# Nanobody mutants against an Eggerthellaceae arginine repressor

Target, the arginine repressor from Eggerthellaceae: MKKRMQRHDIIREIVRDNEIRTQRELASKLQAKGHECTQATISRDITDMGLLKSSEGIYVLPEDMRLHHMVAELVEEVYTAGYLVVVRTFPGGAAGVAGSIDNAGLVGSLGTVAGDNTIMIAARTPEDAESIREILDGLRRHRS

Starting nanobody, numbered sequentially along the chain: EVQLVESGGGLVQAGGSLRLSCVASGIFPSPYNGAWYRQPPGNERDWVATIFRSYKLYADSVKGRFTVSRDNAKNTLYLQMNSLEPEDTATYYCWDSGGSIWGQGTLVTVSS

Computed backbone of the complex, before any changes:
């Protein structure tokens, strides 16, 4: 249990920091971090973590894929105001988008409040707010 | 305060390649997203590319020709530009998630 959770955290880091296209690439990165695993173990971890390949053939975490999908489909504009990120969505879209933002665990996000078409994200610093805005604008501009 | 220094620009013939670098000074609490923007002469600053976790996202005008990447250990963001065209002429700016100010930029001139 704890060893699997520790390995899954390392896989999460690897997948987020690299373009992992194959299980062999994942195995190589795990070995570099001191985790030598069989191919069967890695295949099982991929299934258990819900890793899927994007349209570009790269392994993506389910929460990151959902964030991208929700932002690309529903977000109209993103602004900053000091410590706040203000997200404008399609009518009725804010709650779902805010949930995907919370689940993705964006660095510097303390939490969100959603109305019908507007989300307020509380950021730890104004720099974190601008970072979050850039992420959301990048995801919003890119439609798959 | 974090500062960004872009480099790698220059004069290149159409069809050529350049690799831009952006080095962030200072300490970040965690891995960051990164972005590249460009400002063509006399025009507004345009978005070029964003890197966020496993996603690399590109403006339609550069997709297939440009590749964004990062080396978190060196706090460095890269933009590999291939098959350059005269319309790619611009000052290129990076945007590291930990920085609140733009760097000075690096000029890329693509001649026909």
């Amino acid at each position: 249990m704890k060893k699997r959770m520790q390995r899954h955290d390392i896989i999460r880091e690897i997948v987020r920091d690299n373009e992992i296209r194959t299980q062999r690439e994942l195995a190589s990165k795990l070995q570099a971090k001191g985790h030598e695993c069989t191919q069967a173990t890695i295949s099982r971890d991929i299934t258990d973590m819900g890793l899927l390949k994007s349209s570009e053939g790269i392994y993506v975490l389910p929460e990151d894929m959902r964030l991208h999908h929700m932002v690309a489909e529903l977000v109209e504009e993103v602004y900053t105001a000091g410590y706040l990120v203000v997200v404008r969505t399609f009518p009725g879209g804010a709650a779902g988008v805010a949930g995907s933002i919370d689940n993705a665990g964006l660095v510097g996000s303390l939490g969100t409040v959603a109305g019908d078409n507007t989300i307020m994200i509380a950021a730890r610093t104004p720099e974190d707010a601008e970072s979050i805005r850039e992420i959301l604008d990048g995801l919003r501009r890119h439609r798959s | 305060e974090v500062q960004l220094v872009e480099s790698g620009g220059g004069l290149v013939q159409a069809g050529g390649s350049l690799r831009l670098s952006c080095v962030a000074s200072g300490i970040f609490p965690s891995p960051y997203n990164g972005a590249w923007y460009r400002q063509p002469p006399g025009n507004e600053r345009d978005w070029v590319a964003t890197i966020f976790r496993s996603y690399k996202l590109y403006a339609d005008s550069v997709k297939g020709r440009f590749t964004v990447s990062r080396d978190n250990a060196k706090n460095t963001l890269y933009l590999q530009m291939n098959s350059l065209e005269p319309e790619d002429t611009a000052t290129y700016y990076c945007w590291d998630s930990g920085g609140s100010i733009w760097g000075q930029g690096t000029l890329v001139t693509v001649s026909s």

All structures and binding effects here are computed, not measured.

## 1. Phe52 and Arg53

The mutant has tyrosine in place of Phe52 and alanine in place of Arg53, both in CDR2. Phe52 rests against target Leu67, Leu106, Ile135 and Leu139. Arg53 forms a salt bridge with target Asp64, hydrogen-bonds to the Ala104 and Gly105 backbone, and lies against the like-charged Arg16.

The pair is computed to be strongly unfavorable. No reliable pose emerges, so the cause could be a hydroxyl in a hydrophobic patch, the loss of arginine's bonds, or both.

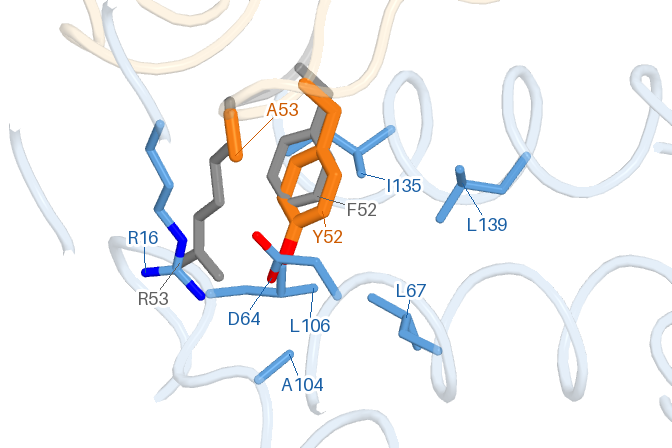
Tyrosine in place of Phe52 and alanine in place of Arg53 (old side chains gray, new orange), with target Asp64, Leu106 and Ile135 in blue. The close-ups each come from a single predicted structure, whose polar contacts are dashed; only those that persist from model to model count as bonds in the text.

## 2. Arg53 and Ser54

Tyrosine goes in place of Arg53, the partner of target Asp64, and asparagine in place of Ser54, which only grazes target Val15, Arg16 and the Ile58–Val60 strand.

Predicted binding is about unchanged, and the starting design stays. In a different pose, Tyr53 leans on target Arg16 and Asp64, while Asn54 hydrogen-bonds to the backbone of target Val15, Arg16 and Asn18. These contacts may offset the lost salt bridge.

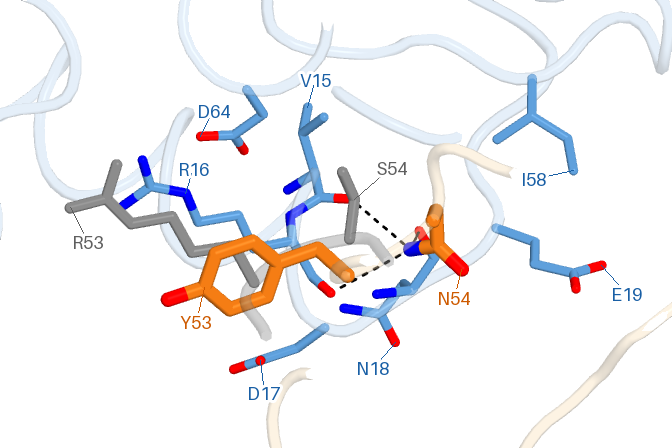
Tyrosine in place of Arg53 and asparagine in place of Ser54, with target Val15, Arg16, Asn18 and Asp64.

## 3. Arg53

The only mutation is glutamine in place of Arg53, which links target Asp64 with Ala104 and Gly105.

This mutant is predicted to bind far worse. The pose shifts, and Gln53 hydrogen-bonds to target Asp64 without the salt bridge or backbone bonds. A shorter, neutral side chain probably cannot serve both sites.

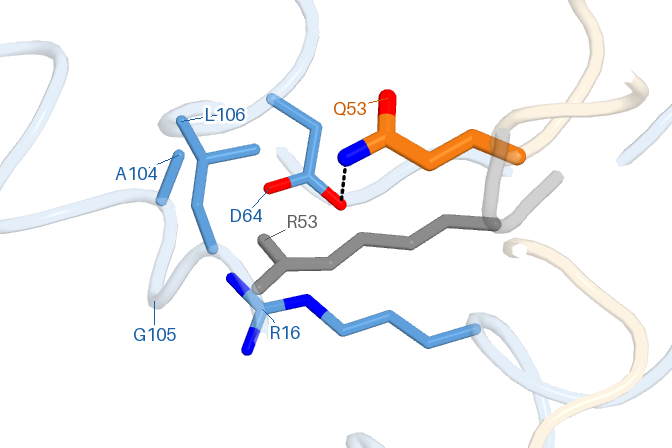
Glutamine in place of Arg53, with target Asp64, Ala104 and Gly105.

## 4. Asn33 and Phe52

Glutamine goes in place of Asn33, a CDR1 residue touching target Ile135, and arginine in place of Phe52, which covers the hydrophobic patch around Ile135.

The computed effect is strongly unfavorable, with no dependable pose. Burying a charge among leucines is a plausible cause, although the two mutations are not separated.

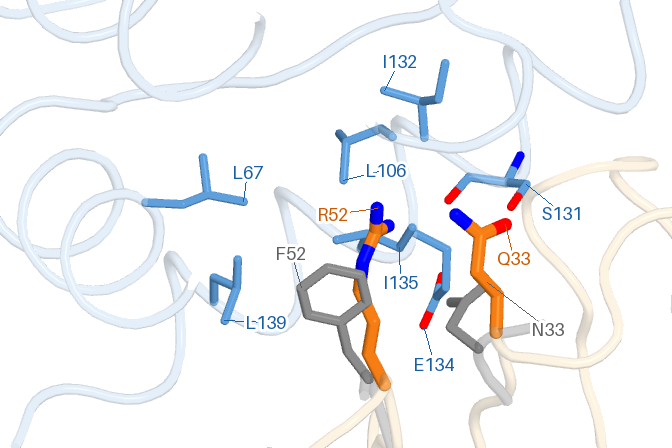
Glutamine in place of Asn33 and arginine in place of Phe52, laid onto the earlier pose, with target Leu106, Ile135 and Leu139.

## 5. Asn33

This mutant carries tyrosine in place of Asn33, whose contact is target Ile135.

It is predicted to bind better and becomes the best design so far. Tyr33 keeps that contact, and the pose shifts: binder Tyr55 gains packing on target Met65 and a hydrogen bond to His68, while binder Tyr37 loses its bond to target Glu134. The larger ring probably covers the target helix better, though the shift may also contribute.

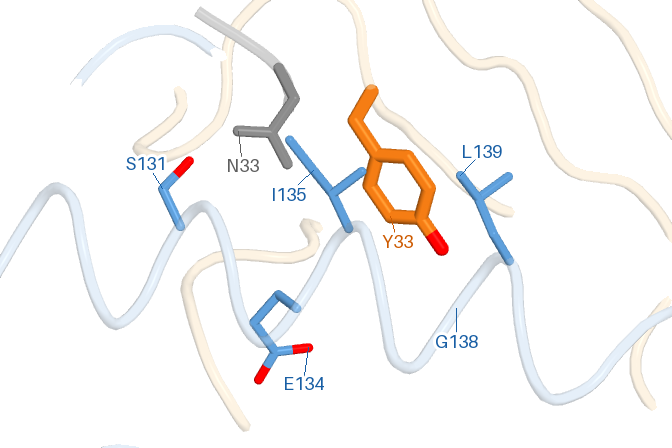
Tyrosine in place of Asn33, with target Glu134, Ile135 and Gly138.

## 6. Tyr55 and Leu57

CDR2 receives valine in place of Tyr55 and isoleucine in place of Leu57. Tyr55 touches target Val60 and Met65 and hydrogen-bonds to His68; Leu57 meets target His68, His142 and Ser144.

The pair is computed to be favorable, and both mutations are kept. Val55 sits against target Asp64 and His68, and Ile57 against His68 and Leu139. Compact, branched side chains may fit more snugly between these helices, but neither mutation can be credited alone.

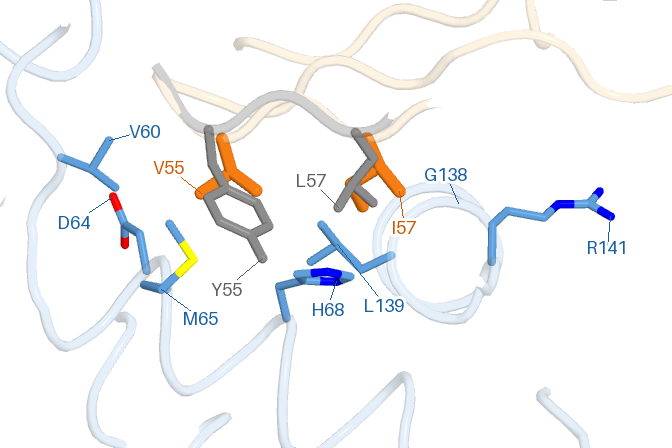
Valine in place of Tyr55 and isoleucine in place of Leu57, with target Asp64, His68 and Leu139.

## 7. Arg53 and Val55

Glycine goes in place of Arg53, still paired with target Asp64, and leucine in place of Val55, which touches target Asp64 and His68.

The mutant is predicted to bind worse than the best design so far. Leu55 reaches target Val60, Met65 and His68, but Gly53 hardly meets the target. Losing arginine's polar bonds likely outweighs any added packing.

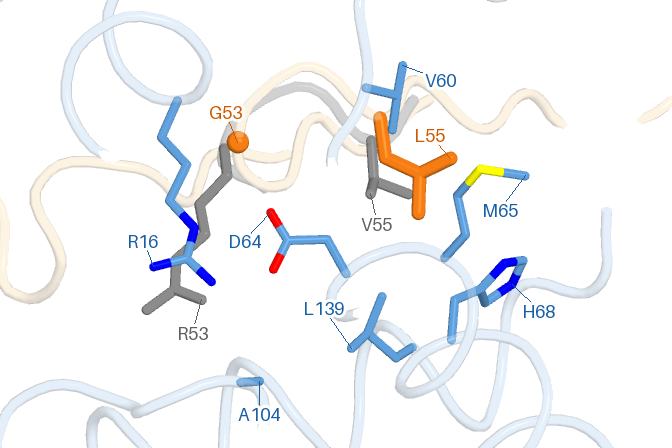
Glycine in place of Arg53 and leucine in place of Val55, with target Val60, Asp64, Met65 and His68.

## 8. Arg53 and Ser97

Glycine in place of Arg53, the partner of target Asp64, now comes with alanine in place of Ser97, a CDR3 residue that skims target Glu134.

This combination is computed to be strongly unfavorable. Gly53 only brushes target Arg16 and Asp64, and Ala97 scarcely reaches target Ile135. The missing arginine is again the likely cost, though the serine may matter too.

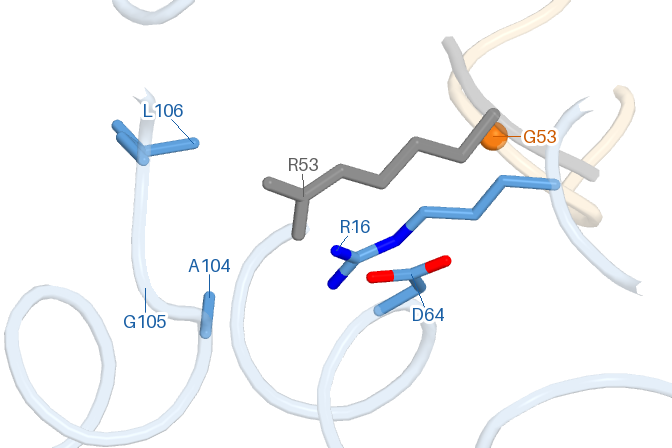
Glycine in place of Arg53, with target Arg16, Asp64 and Ala104.

## 9. Tyr33 and Ser54

The mutations are tryptophan in place of Tyr33, which lies on target Glu134, Ile135 and Gly138, and leucine in place of Ser54, which touches target Val60 and hydrogen-bonds to the Tyr59 backbone.

Predicted binding is far worse. Trp33 no longer packs against target Glu134, and Leu54 trades the backbone bond for contacts with target Arg16, Asn18, Glu19 and Ile58. That largely polar setting may suit leucine poorly, and the bulkier ring may add to the cost.

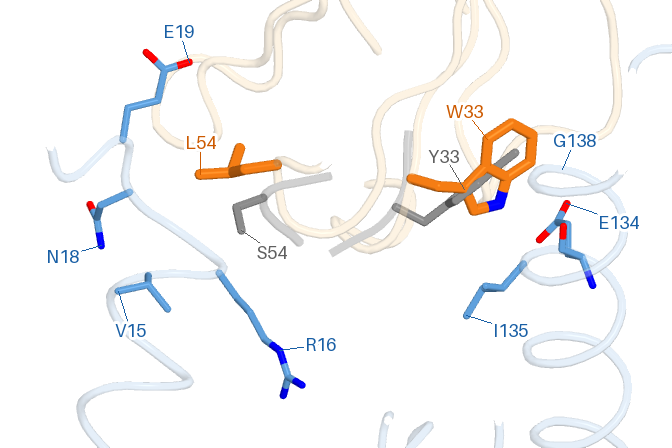
Tryptophan in place of Tyr33 and leucine in place of Ser54, with target Arg16, Glu19, Glu134 and Ile135.

## 10. Trp95 and Asp96

CDR3 takes asparagine in place of both Trp95 and Asp96. Trp95 rests on target Glu134 and hydrogen-bonds to it, while Asp96 only grazes it.

The computed effect is about neutral, and neither mutation is kept. Both asparagines make only marginal contact with Glu134. Either the tryptophan contributes little, or removing a negative charge near the glutamate compensates for its loss.

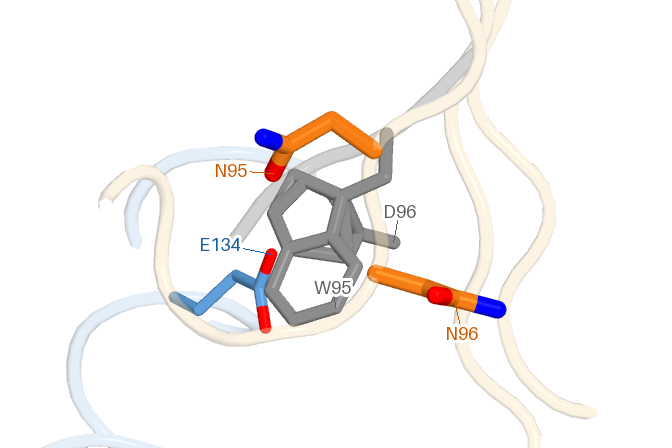
Asparagine in place of Trp95 and of Asp96, with target Glu134.

## 11. Tyr32 and Ile57

Threonine goes in place of Tyr32, which lies against target Arg16 and Asp17, and tryptophan in place of Ile57, which contacts target His68 and Leu139.

The mutant is predicted to bind worse. Thr32 has no lasting target contact, and Trp57 keeps target His68 but exchanges Leu139 for His142. Lost packing at either site could be responsible.

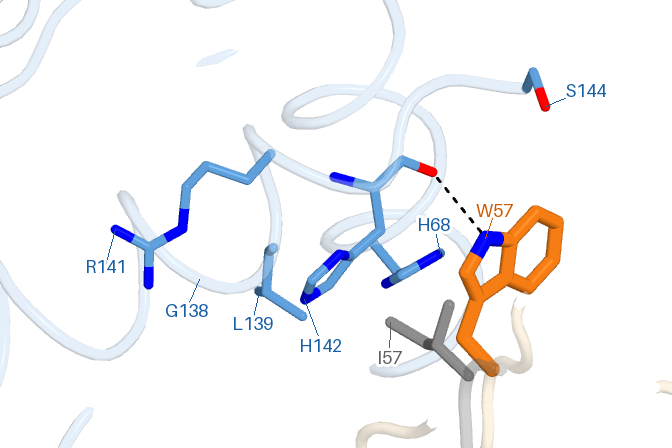
Tryptophan in place of Ile57, with target His68, Leu139 and His142.

## 12. Tyr32 and Trp95

This mutant has arginine in place of Tyr32, the CDR1 neighbor of target Arg16 and Asp17, and lysine in place of Trp95, which hydrogen-bonds to target Glu134.

The pair is computed to be favorable and joins the best design so far. Arg32 forms a salt bridge with target Asp17, while Lys95 hardly reaches Glu134. Binder Tyr33 and Ser97 gain hydrogen bonds to target Glu134 and Ser131, respectively. Positive charge near acidic residues plausibly helps, but each mutation's share is unknown.

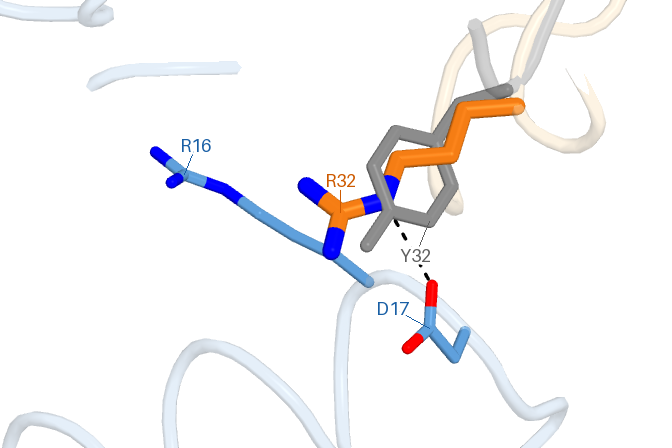
Arginine in place of Tyr32, with target Arg16 and Asp17.

## 13. Ser97

Lysine goes in place of Ser97, which now nestles against target Ser131, Glu134 and Ile135, bonding to Ser131 through both backbone and hydroxyl.

The mutation is computed to be unfavorable. Lys97 merely skims target Glu134, although binder Lys95 gains a salt bridge to it. The small serine's close fit appears to be worth more than the extra charge.

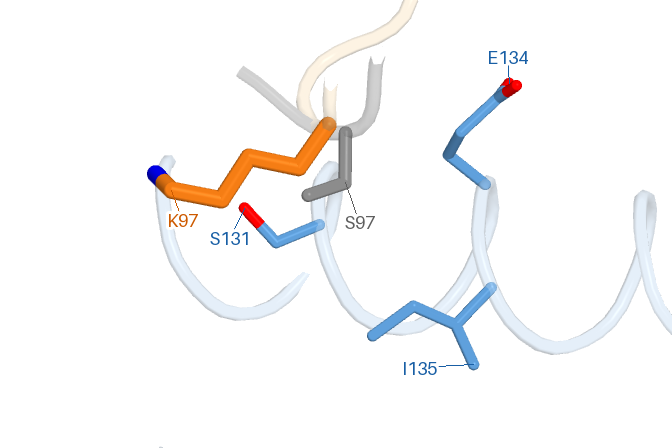
Lysine in place of Ser97, with target Ser131, Glu134 and Ile135.

## 14. Lys95 and Gly98

Tryptophan returns in place of Lys95, which only brushes target Glu134, along with serine in place of Gly98, which has no persistent target contact.

Binding is predicted to be worse. Trp95 rests on target Glu134 again and Ser98 stays unengaged, while binder Tyr33 and Ser97 lose hydrogen bonding to target Glu134 and Ser131. Lysine may leave more room for those bonds, or the loop may need glycine's flexibility.

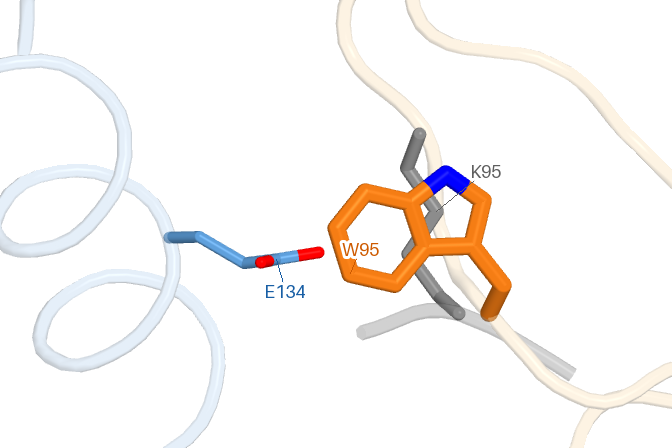
Tryptophan in place of Lys95, with target Glu134.

## 15. Phe52

The single mutation is asparagine in place of Phe52, whose ring lies on target Leu106, Ile135 and Leu139.

The mutant is predicted to bind far worse, and no trustworthy pose is found. With nothing else changed, the loss traces to position 52, probably because a small polar amide cannot cover the hydrophobic patch.

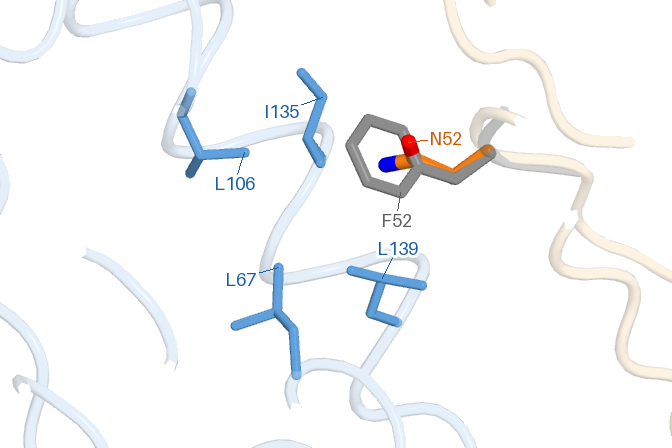
Asparagine in place of Phe52, laid onto the earlier pose, with target Leu106, Ile135 and Leu139.

## 16. Phe52 and Lys56

Isoleucine goes in place of Phe52, on the same patch, and leucine in place of Lys56, which forms salt bridges with target Glu19 and Glu56.

The pair is computed to be strongly unfavorable. Ile52 touches target Ile135, Gly138 and Leu139 but misses Leu106, while Leu56 meets target Glu56 and Ile58 with no charge pairing. Isoleucine's shorter reach, the lost salt bridges or both may explain the drop.

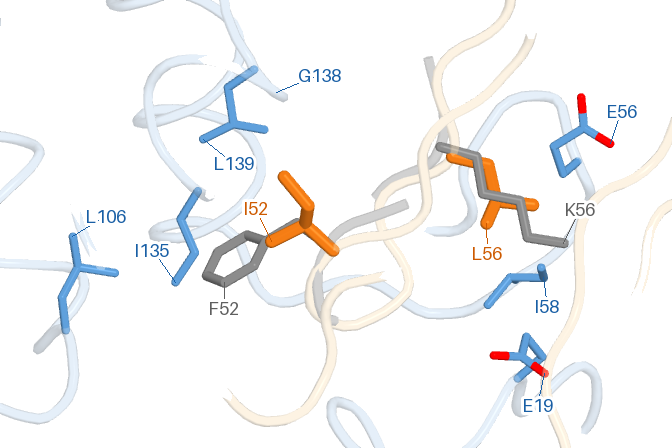
Isoleucine in place of Phe52 and leucine in place of Lys56, with target Glu19, Glu56, Leu106 and Ile135.

## What the predictions favor

The best design overall is mutant 12: EVQLVESGGGLVQAGGSLRLSCVASGIFPSPRYGAWYRQPPGNERDWVATIFRSVKIYADSVKGRFTVSRDNAKNTLYLQMNSLEPEDTATYYCKDSGGSIWGQGTLVTVSS

It carries Arg32, Tyr33, Val55, Ile57 and Lys95, has a confidently modelled interface, and is predicted to bind far better than the start.

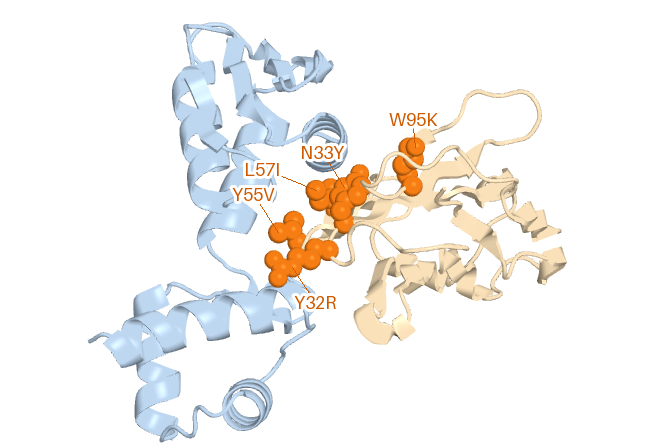
The final complex, with the target pale blue, the binder pale orange and the mutated side chains as orange spheres.

The predictions favor a CDR2 anchored by Phe52 on target Leu106, Ile135 and Leu139, and by Arg53 spanning target Asp64 and the Ala104–Gly105 backbone. Every mutant lacking Phe52 is predicted to bind far worse. Replacing Arg53 is tolerated only with tyrosine alongside Asn54, in a different pose.

Around these anchors, the favored binder has tyrosine at 33 against the target's Glu134–Gly138 stretch, compact branched side chains at 55 and 57 beside target His68, and small hydrogen-bonding serines at 54 and 97. Positive charges at 32, 56 and 95 lie near acidic target residues, though their support comes only from paired mutations.

The predictions argue against polar or charged residues at 52, glycine or glutamine at 53, and lysine at 97. Less certainly, they also disfavor extra bulk at 33 and 57 and a hydrophobic side chain at 54.